The binder covers a surface of the Miro domain of Yarrowia lipolytica mitochondrial Rho GTPase 1 that is made up of helices, a strand and neighbouring loops. All structures and binding effects described here are computed predictions, and none has been measured.

Target sequence: NDVIRIVVCGDEGVGKSSLITSLIKDTYVPNIQKLLPPITIPKGFSSSPDAPLSTVIVDTQFSNSPAEAEHLHREIRQANVIWLVYSDHYSCERVSIFWLPYFRNLGVNLPIVLCANVFDDVDSWNSRDSERIISDEMIPILREFKEIESCIRVSAKLNHNINQAFYLCQKAVMH

Starting minibinder, 64 residues: GPAPLNVKFRKLLLETYDEVSAEYRKEHGIEDESIELSDEDKNEIYDEVQIRLNKIYAERNLLQ

Mutations are always in the binder. Each mutant is made from, and compared with, the template: the best design so far.

## Mutant 1

Q: The starting design has no reliable placement on the target. What do P2Y and L63F in its terminal loops, with D18K and Y46R in its helices, do?

A: Predicted affinity decreases. The mutant cannot be placed reliably either, so contacts offer no explanation.

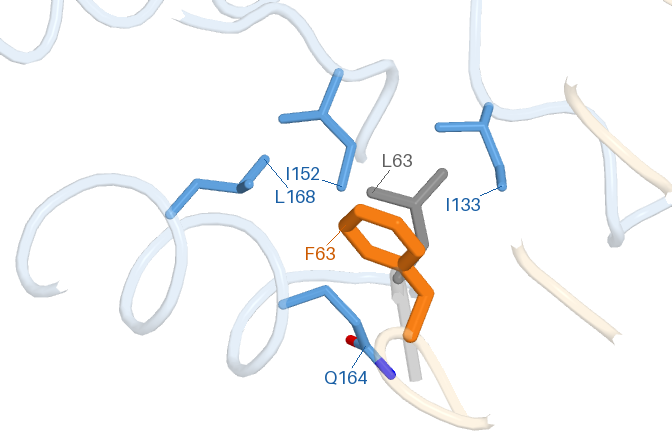
L63F near target Ile152 and Leu168, with the old binder overlaid on the new pose (old side chain gray, new orange, target residues blue). Dashes in these pictures mark polar contacts in a single prediction; the text follows the consensus of the predictions, so the two can differ.

## Mutant 2

Q: What about R10W, L14D and D18S in helix 1, with Y46K in helix 2?

A: The predicted effect is negative. The binding mode remains uncertain, and so does the cause.

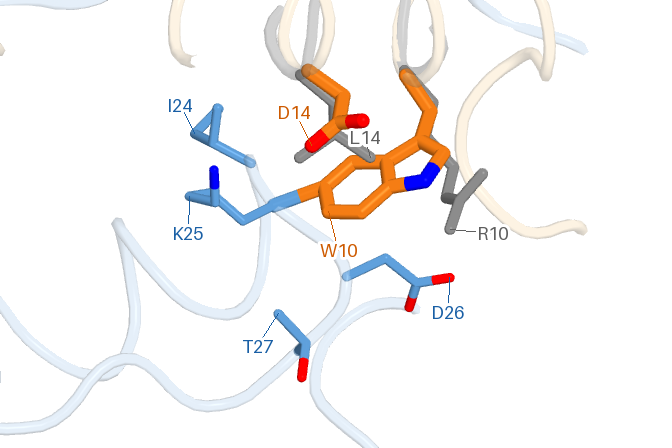
R10W and L14D near target Ile24 and Lys25, old binder overlaid.

## Mutant 3

Q: N6P, K8F and I30L all alter loops of the still unplaced binder. What follows?

A: Predicted affinity increases slightly, and this becomes the template. A defined pose appears: binder Phe8 rests against target Ile133 and makes a backbone hydrogen bond to Ser150. Binder Pro6 grazes Ile133, while Leu30 makes no lasting contact. An aromatic ring plausibly suits this nonpolar spot better than lysine, though K8F is not tested alone.

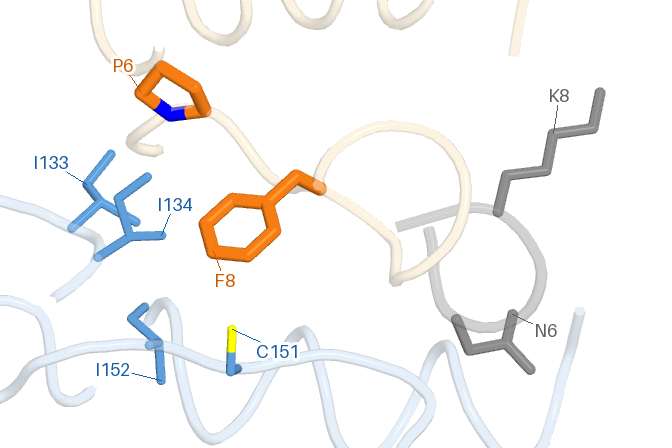
N6P and K8F near target Ile133 and Cys151, old binder overlaid.

## Mutant 4

Q: Binder Leu5 lies against target Asn161 and Gln164, and binder Leu14 against Ile139, Leu142 and Arg143. Binder Phe9 brushes the target, and Ala3 is free. How do A3S, L5Y, F9Y and L14D fare?

A: They are predicted to diminish binding slightly. The pose becomes uncertain, perhaps because L14D puts a charge against hydrophobic side chains.

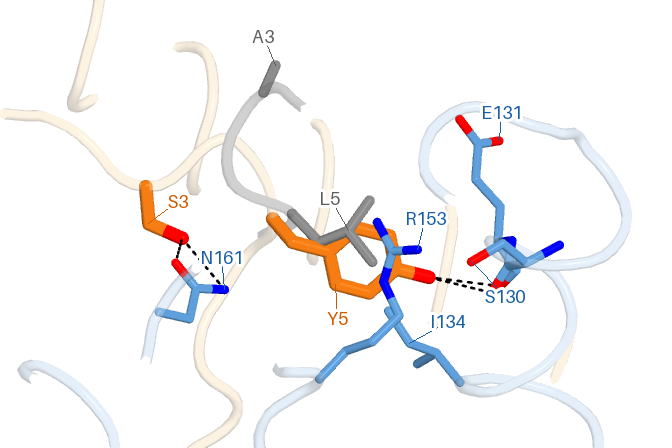
L5Y and A3S near target Glu131 and Asn161, old binder overlaid.

## Mutant 5

Q: Binder Phe8 and Gln50 contact target Ile133, binder Leu13 meets Ile134, Ile139 and Leu142, and binder Lys42 grazes Asp136. What do F8V, L13F, K42I and Q50A do?

A: Predicted affinity decreases, and no dependable pose remains. Shrinking one packed side chain while enlarging another may spoil the fit.

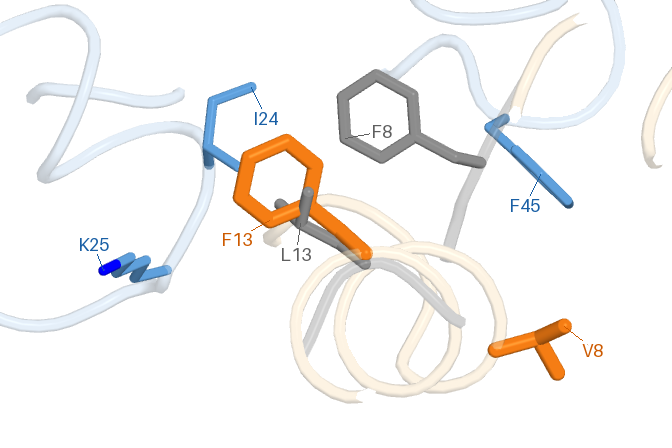
L13F and F8V near target Ile24 and Phe45, old binder overlaid.

## Mutant 6

Q: Binder Phe9 brushes target Glu149 and Ser150. In helix 2, Glu40 is free, Asn43 meets target Arg128, and Gln50 hydrogen-bonds to target Ile133. What comes of F9P, E40D, N43D and Q50A?

A: The predicted effect is negative, and the placement becomes unclear. Proline may distort the binder's loop beside Phe8.

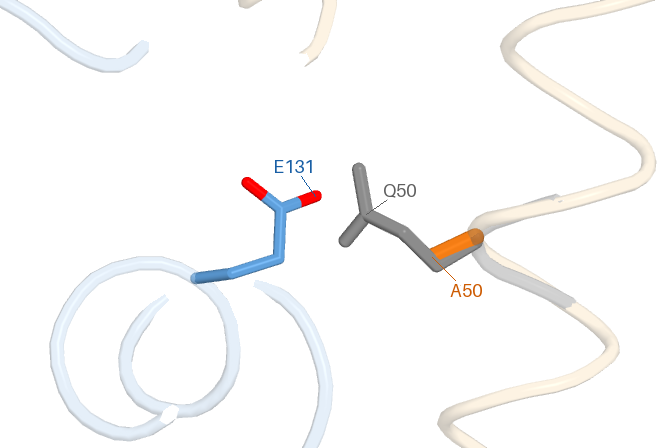
Q50A near target Glu131, old binder overlaid.

## Mutant 7

Q: In helix 2, binder Tyr46 covers target Ile134, Ser135 and Asp136. Binder Asn54 grazes target Ile133, and binder Tyr57 is free. Do Y46E, N54D and Y57L matter?

A: Predicted affinity is essentially unchanged, so the template stays. Binder Glu46 forms a salt bridge with target Arg132 but approaches Asp136 and Glu137, so attraction and repulsion may cancel.

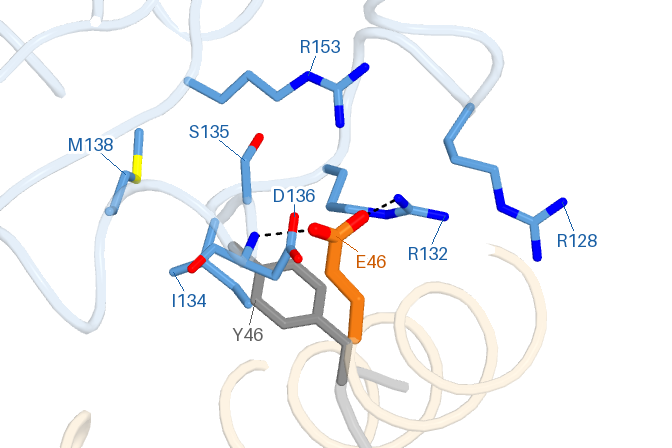
Y46E among target Arg132, Ile134 and Asp136.

## Mutant 8

Q: Binder Arg10 hydrogen-bonds to the target backbone at Leu142, Phe145 and Glu149. What happens when R10L joins F8R, F9R and N43W, which replace residues touching target Ile133, Ser150 and Arg128, respectively?

A: The set is predicted to diminish binding, and the pose is no longer clear. Losing the Phe8 ring and the Arg10 side chain's hydrogen bonds from the binder is a likely cause.

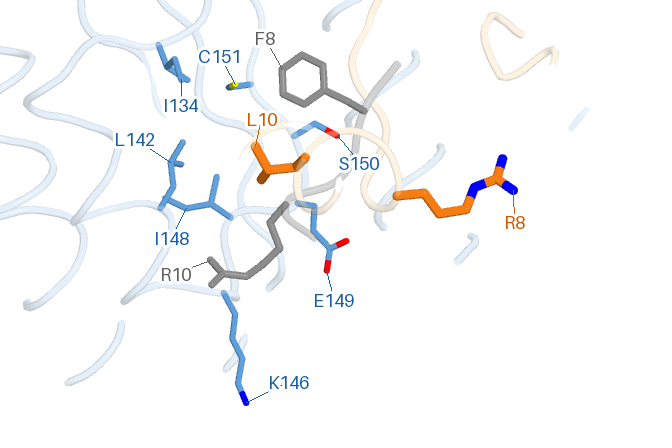
R10L and F8R near target Leu142, Glu149 and Cys151.

## Mutant 9

Q: Binder Glu36 sits free in a loop, and Asn54 only skims target Ile133. What do E36P and N54K do?

A: The predicted effect is neutral, and neither is kept. Binder Lys54 leans on target Ile133, while binder Pro36 has no steady partner. Both positions seem peripheral.

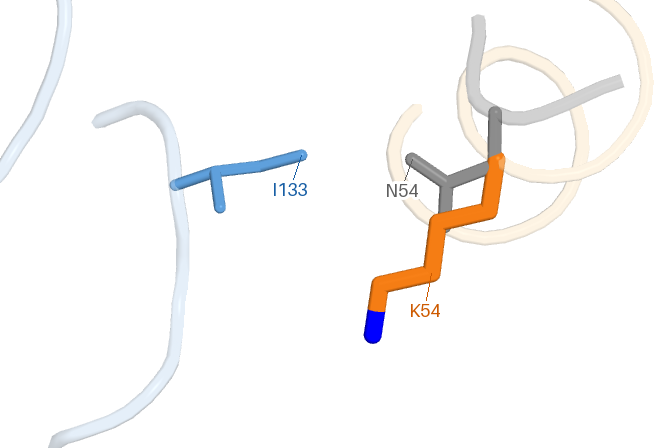
N54K beside target Ile133.

## Mutant 10

Q: Binder Pro6 grazes target Ile133, while binder Gln50 presses against it and hydrogen-bonds to its backbone. How do P6E and Q50A fare?

A: Predicted affinity increases greatly, giving a new template. The pose shifts. Binder Glu6 pairs backbone to backbone with target Arg153 and hydrogen-bonds to Asn161. Binder Val7 reaches target Ile152, and binder Ala50 has no lasting contact. Unlike proline, glutamate has a backbone NH to offer a strand, and removing the glutamine may let the binder move. Either mutation could be responsible.

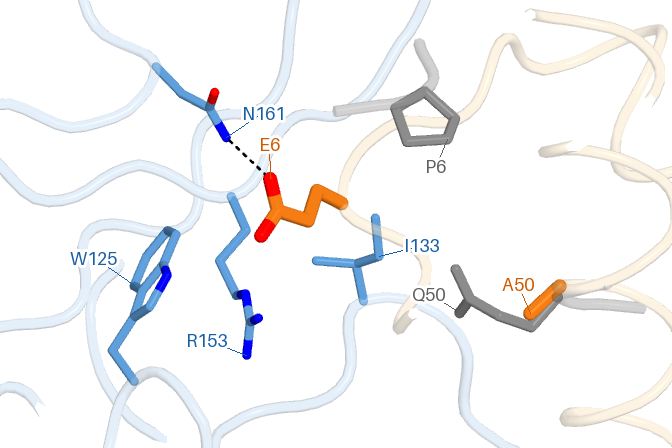
P6E and Q50A near target Ile133, Arg153 and Asn161, old binder overlaid.

## Mutant 11

Q: Binder Glu6 and Val7 now hold the target strand, and Lys11 is free. Binder Tyr46 lies on target Ile134 and Ser135 and hydrogen-bonds to Asp136. What do E6P, V7F, K11D and Y46W do?

A: The predicted effect is negative. Binder Phe7 reaches target Ile152, Gln164 and Leu168, but binder Pro6 loses the hydrogen bonds to Arg153 and Asn161, which may outweigh that gain here.

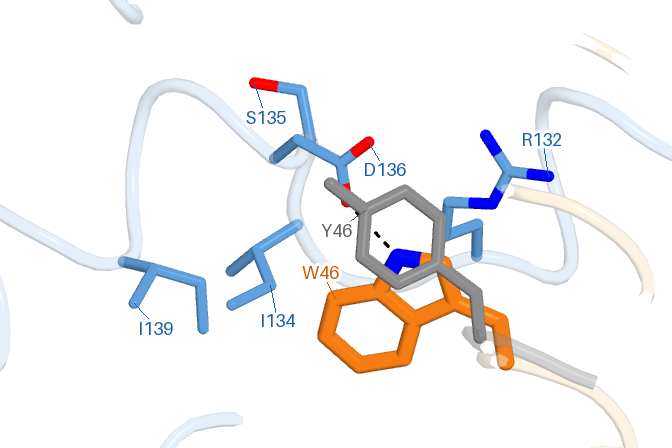
Y46W among target Arg132, Ile134 and Ile139.

## Mutant 12

Q: What if only E6P and Y46W are made, replacing the partners of target Arg153 and Asp136?

A: Predicted affinity decreases. Binder Trp46 keeps a hydrogen bond to target Asp136, but binder Pro6 merely skims the strand. The loss does not require V7F or K11D, and a loosened loop may explain it.

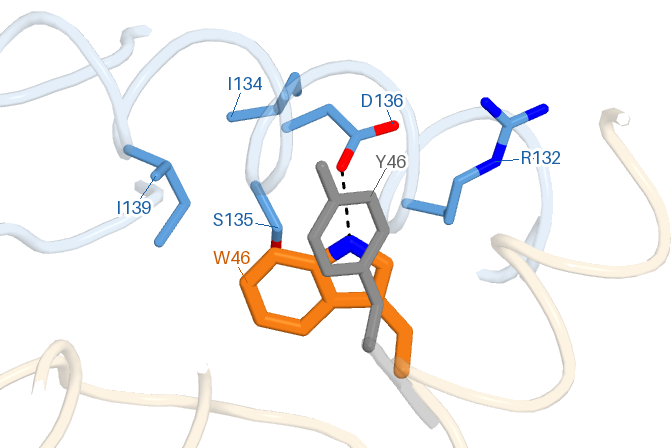
Y46W beside target Arg132, Ser135 and Asp136.

## Mutant 13

Q: Binder Ala3 and Glu44 are free, while Val7 and Tyr46 touch target Ile152 and Ile134, respectively. What comes of A3K, V7F, E44D and Y46W?

A: Predicted affinity probably decreases. Binder Phe7 again adds target Gln164 and Leu168, but binder Leu5 leaves Ile134, and binder Phe8 leaves Ile133 and Met138. The contacts give no clear cause.

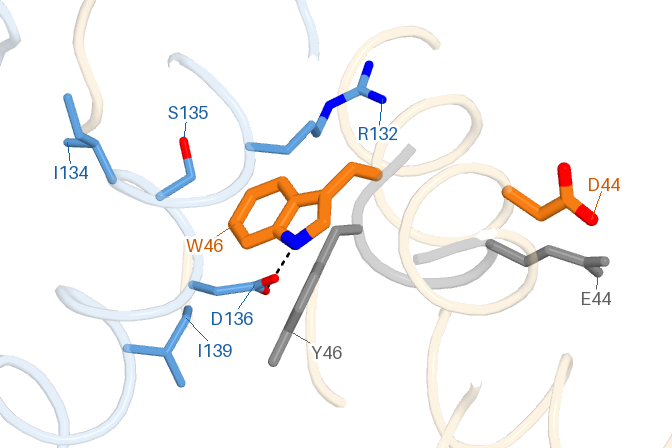
Y46W and E44D near target Arg132 and Asp136.

## Mutant 14

Q: Binder Ala50 has no steady partner. What does A50I do alongside E6P, V7F and Y46W, at the positions facing target Arg153, Ile152 and Ile134?

A: The combination is predicted to boost binding and becomes the template. Binder Phe7 nestles among target Ile152, Gln164, Tyr167 and Leu168. Binder Pro6 makes a backbone hydrogen bond to target Asn161, and binder Trp46 rests on Ile134 and Ser135.

Mutant 11 differs only in having K11D and lacking A50I. Neither position has a steady contact, so the benefit may be indirect, perhaps through better seating of the binder's loop.

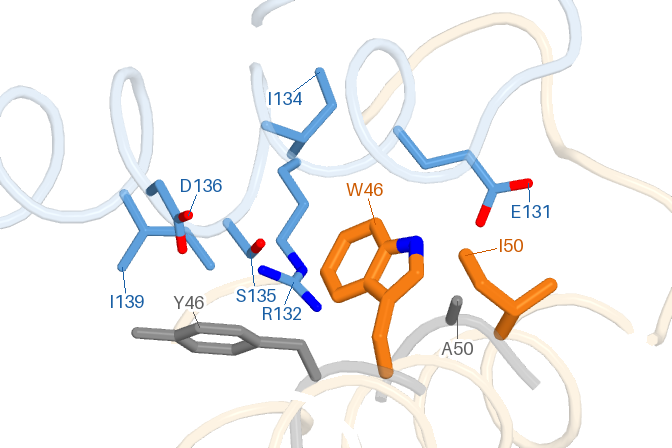
Y46W and A50I near target Ile134 and Ser135.

## Mutant 15

Q: Binder Leu13 touches target Ile139, binder Asn43 meets Arg128 and Arg132, and binder Trp46 covers Ile134 and Ser135. Binder Ser38 is free. How do L13F, S38T, N43D and W46Y fare?

A: The predicted effect is negative. Binder Asp43 gains a salt bridge to target Arg132, but binder Tyr46 leaves Ile134 and Ser135, and binder Phe7 loses Tyr167. The lost packing may outweigh the new charge pair.

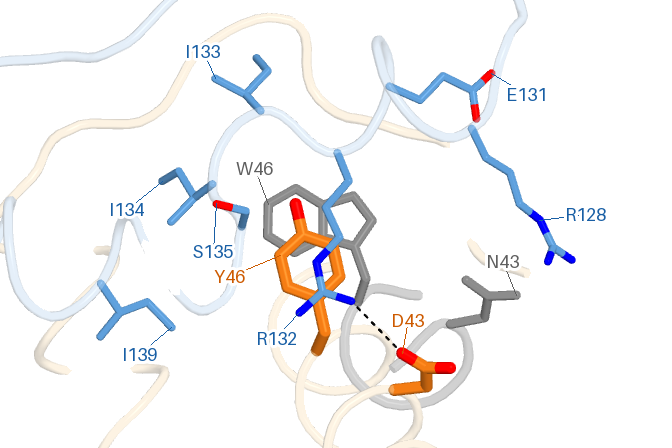
W46Y and N43D near target Arg128, Arg132 and Ile134.

## Mutant 16

Q: Binder Phe7 spans the patch from target Ile152 to Leu168, binder Asp39 forms a salt bridge with Arg132, and binder Trp46 rests on Ile134. What do F7V, D39N and W46Y do?

A: Predicted affinity decreases sharply. Binder Val7 reaches only target Tyr167 and Leu168, and binder Asn39 trades the salt bridge for a hydrogen bond to Asn126. Binder Phe8 also loses its backbone pairing with target Cys151. Reduced packing and the missing charge probably both contribute.

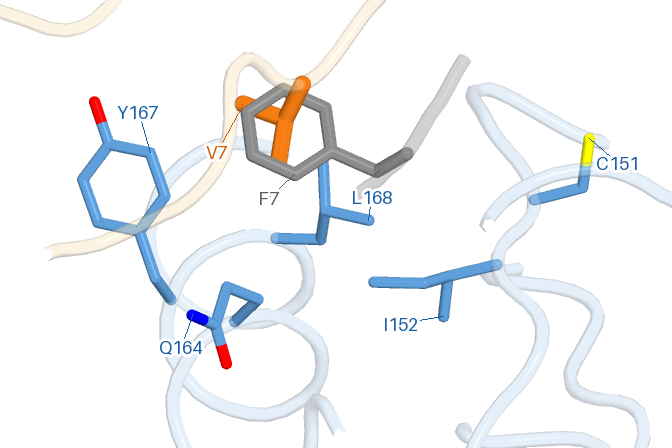
F7V among target Ile152, Gln164, Tyr167 and Leu168.

## Mutant 17

Q: Binder Leu13 sits against target Ile139, and binder Leu62 brushes Tyr167. What follows from L13K and L62Y?

A: Predicted affinity holds about level, and the template stays. Binder Lys13 lies along target Ile139, Leu142 and Cys151 and hydrogen-bonds to the Ser135 backbone. Its hydrocarbon stem seems to stand in for leucine. Binder Tyr62 remains marginal.

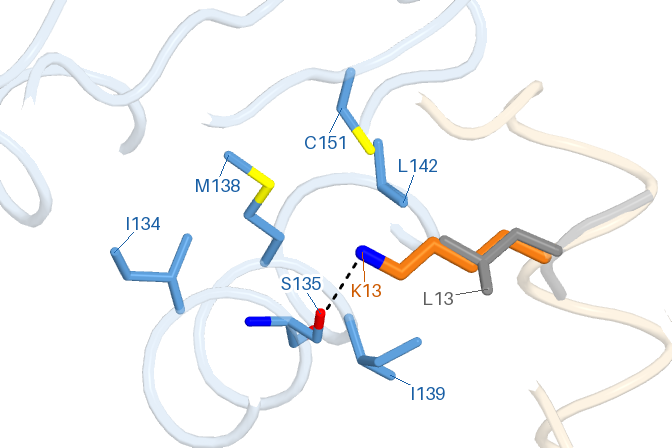
L13K among target Ser135, Ile139 and Leu142.

## Mutant 18

Q: Binder Phe8 contacts target Ile134 and Cys151. Binder Lys42 and Asn43 both meet target Arg132, and binder Gln64 touches Tyr167. What do F8D, K42Y, N43Q and Q64E do?

A: The predicted effect is strongly negative, and the binder can no longer be placed reliably. Putting aspartate in the nonpolar site of binder Phe8 is the likeliest cause, though the other mutations may contribute.

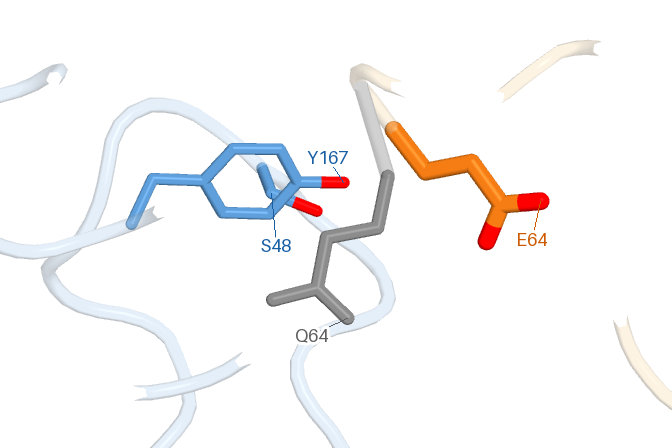
Q64E near target Ser48 and Tyr167, old binder overlaid.

## What the target wants

The best design is mutant 14, with predicted affinity far above that of the start. It carries N6P, V7F, K8F, I30L, Y46W and Q50I.

Final sequence: GPAPLPFFFRKLLLETYDEVSAEYRKEHGLEDESIELSDEDKNEIWDEVIIRLNKIYAERNLLQ

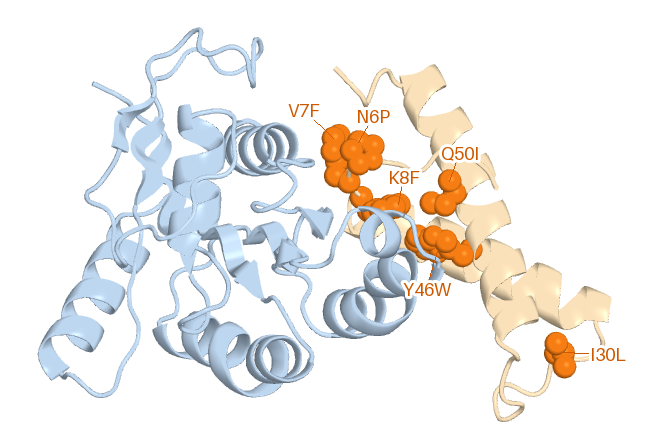
The final complex, with the target pale blue, the binder pale orange and side chains that differ from the start as orange spheres.

The predictions favor a binder loop that pairs with the target strand and presents aromatic side chains. Binder Phe7 covers target Ile152, Gln164, Tyr167 and Leu168. Binder Phe8 meets target Ile134 and pairs with the Cys151 backbone, and binder Phe9 lies against Leu168 and Lys171.

In helix 1, the favored design uses Arg10 to hydrogen-bond to the target backbone at Leu142 and Glu149. Binder Leu13, Leu14 and Tyr17 supply nonpolar surface around target Ile139, although lysine is tolerated at position 13, and binder Asp18 pairs with target Arg143. In helix 2, binder Trp46 covers target Ile134 and Ser135, while binder Asp39 and Asp47 offer negative charges to target Arg132 and Arg128.

The predictions disfavor mutants that put charge at binder position 8 or 14, remove Arg10, or shrink Phe7 while neutralizing Asp39. These lessons all come from combined mutations, and context matters: the binder's Pro6, Phe7 and Trp46 together raise predicted affinity only in the mutant that also has Ile50 and keeps Lys11.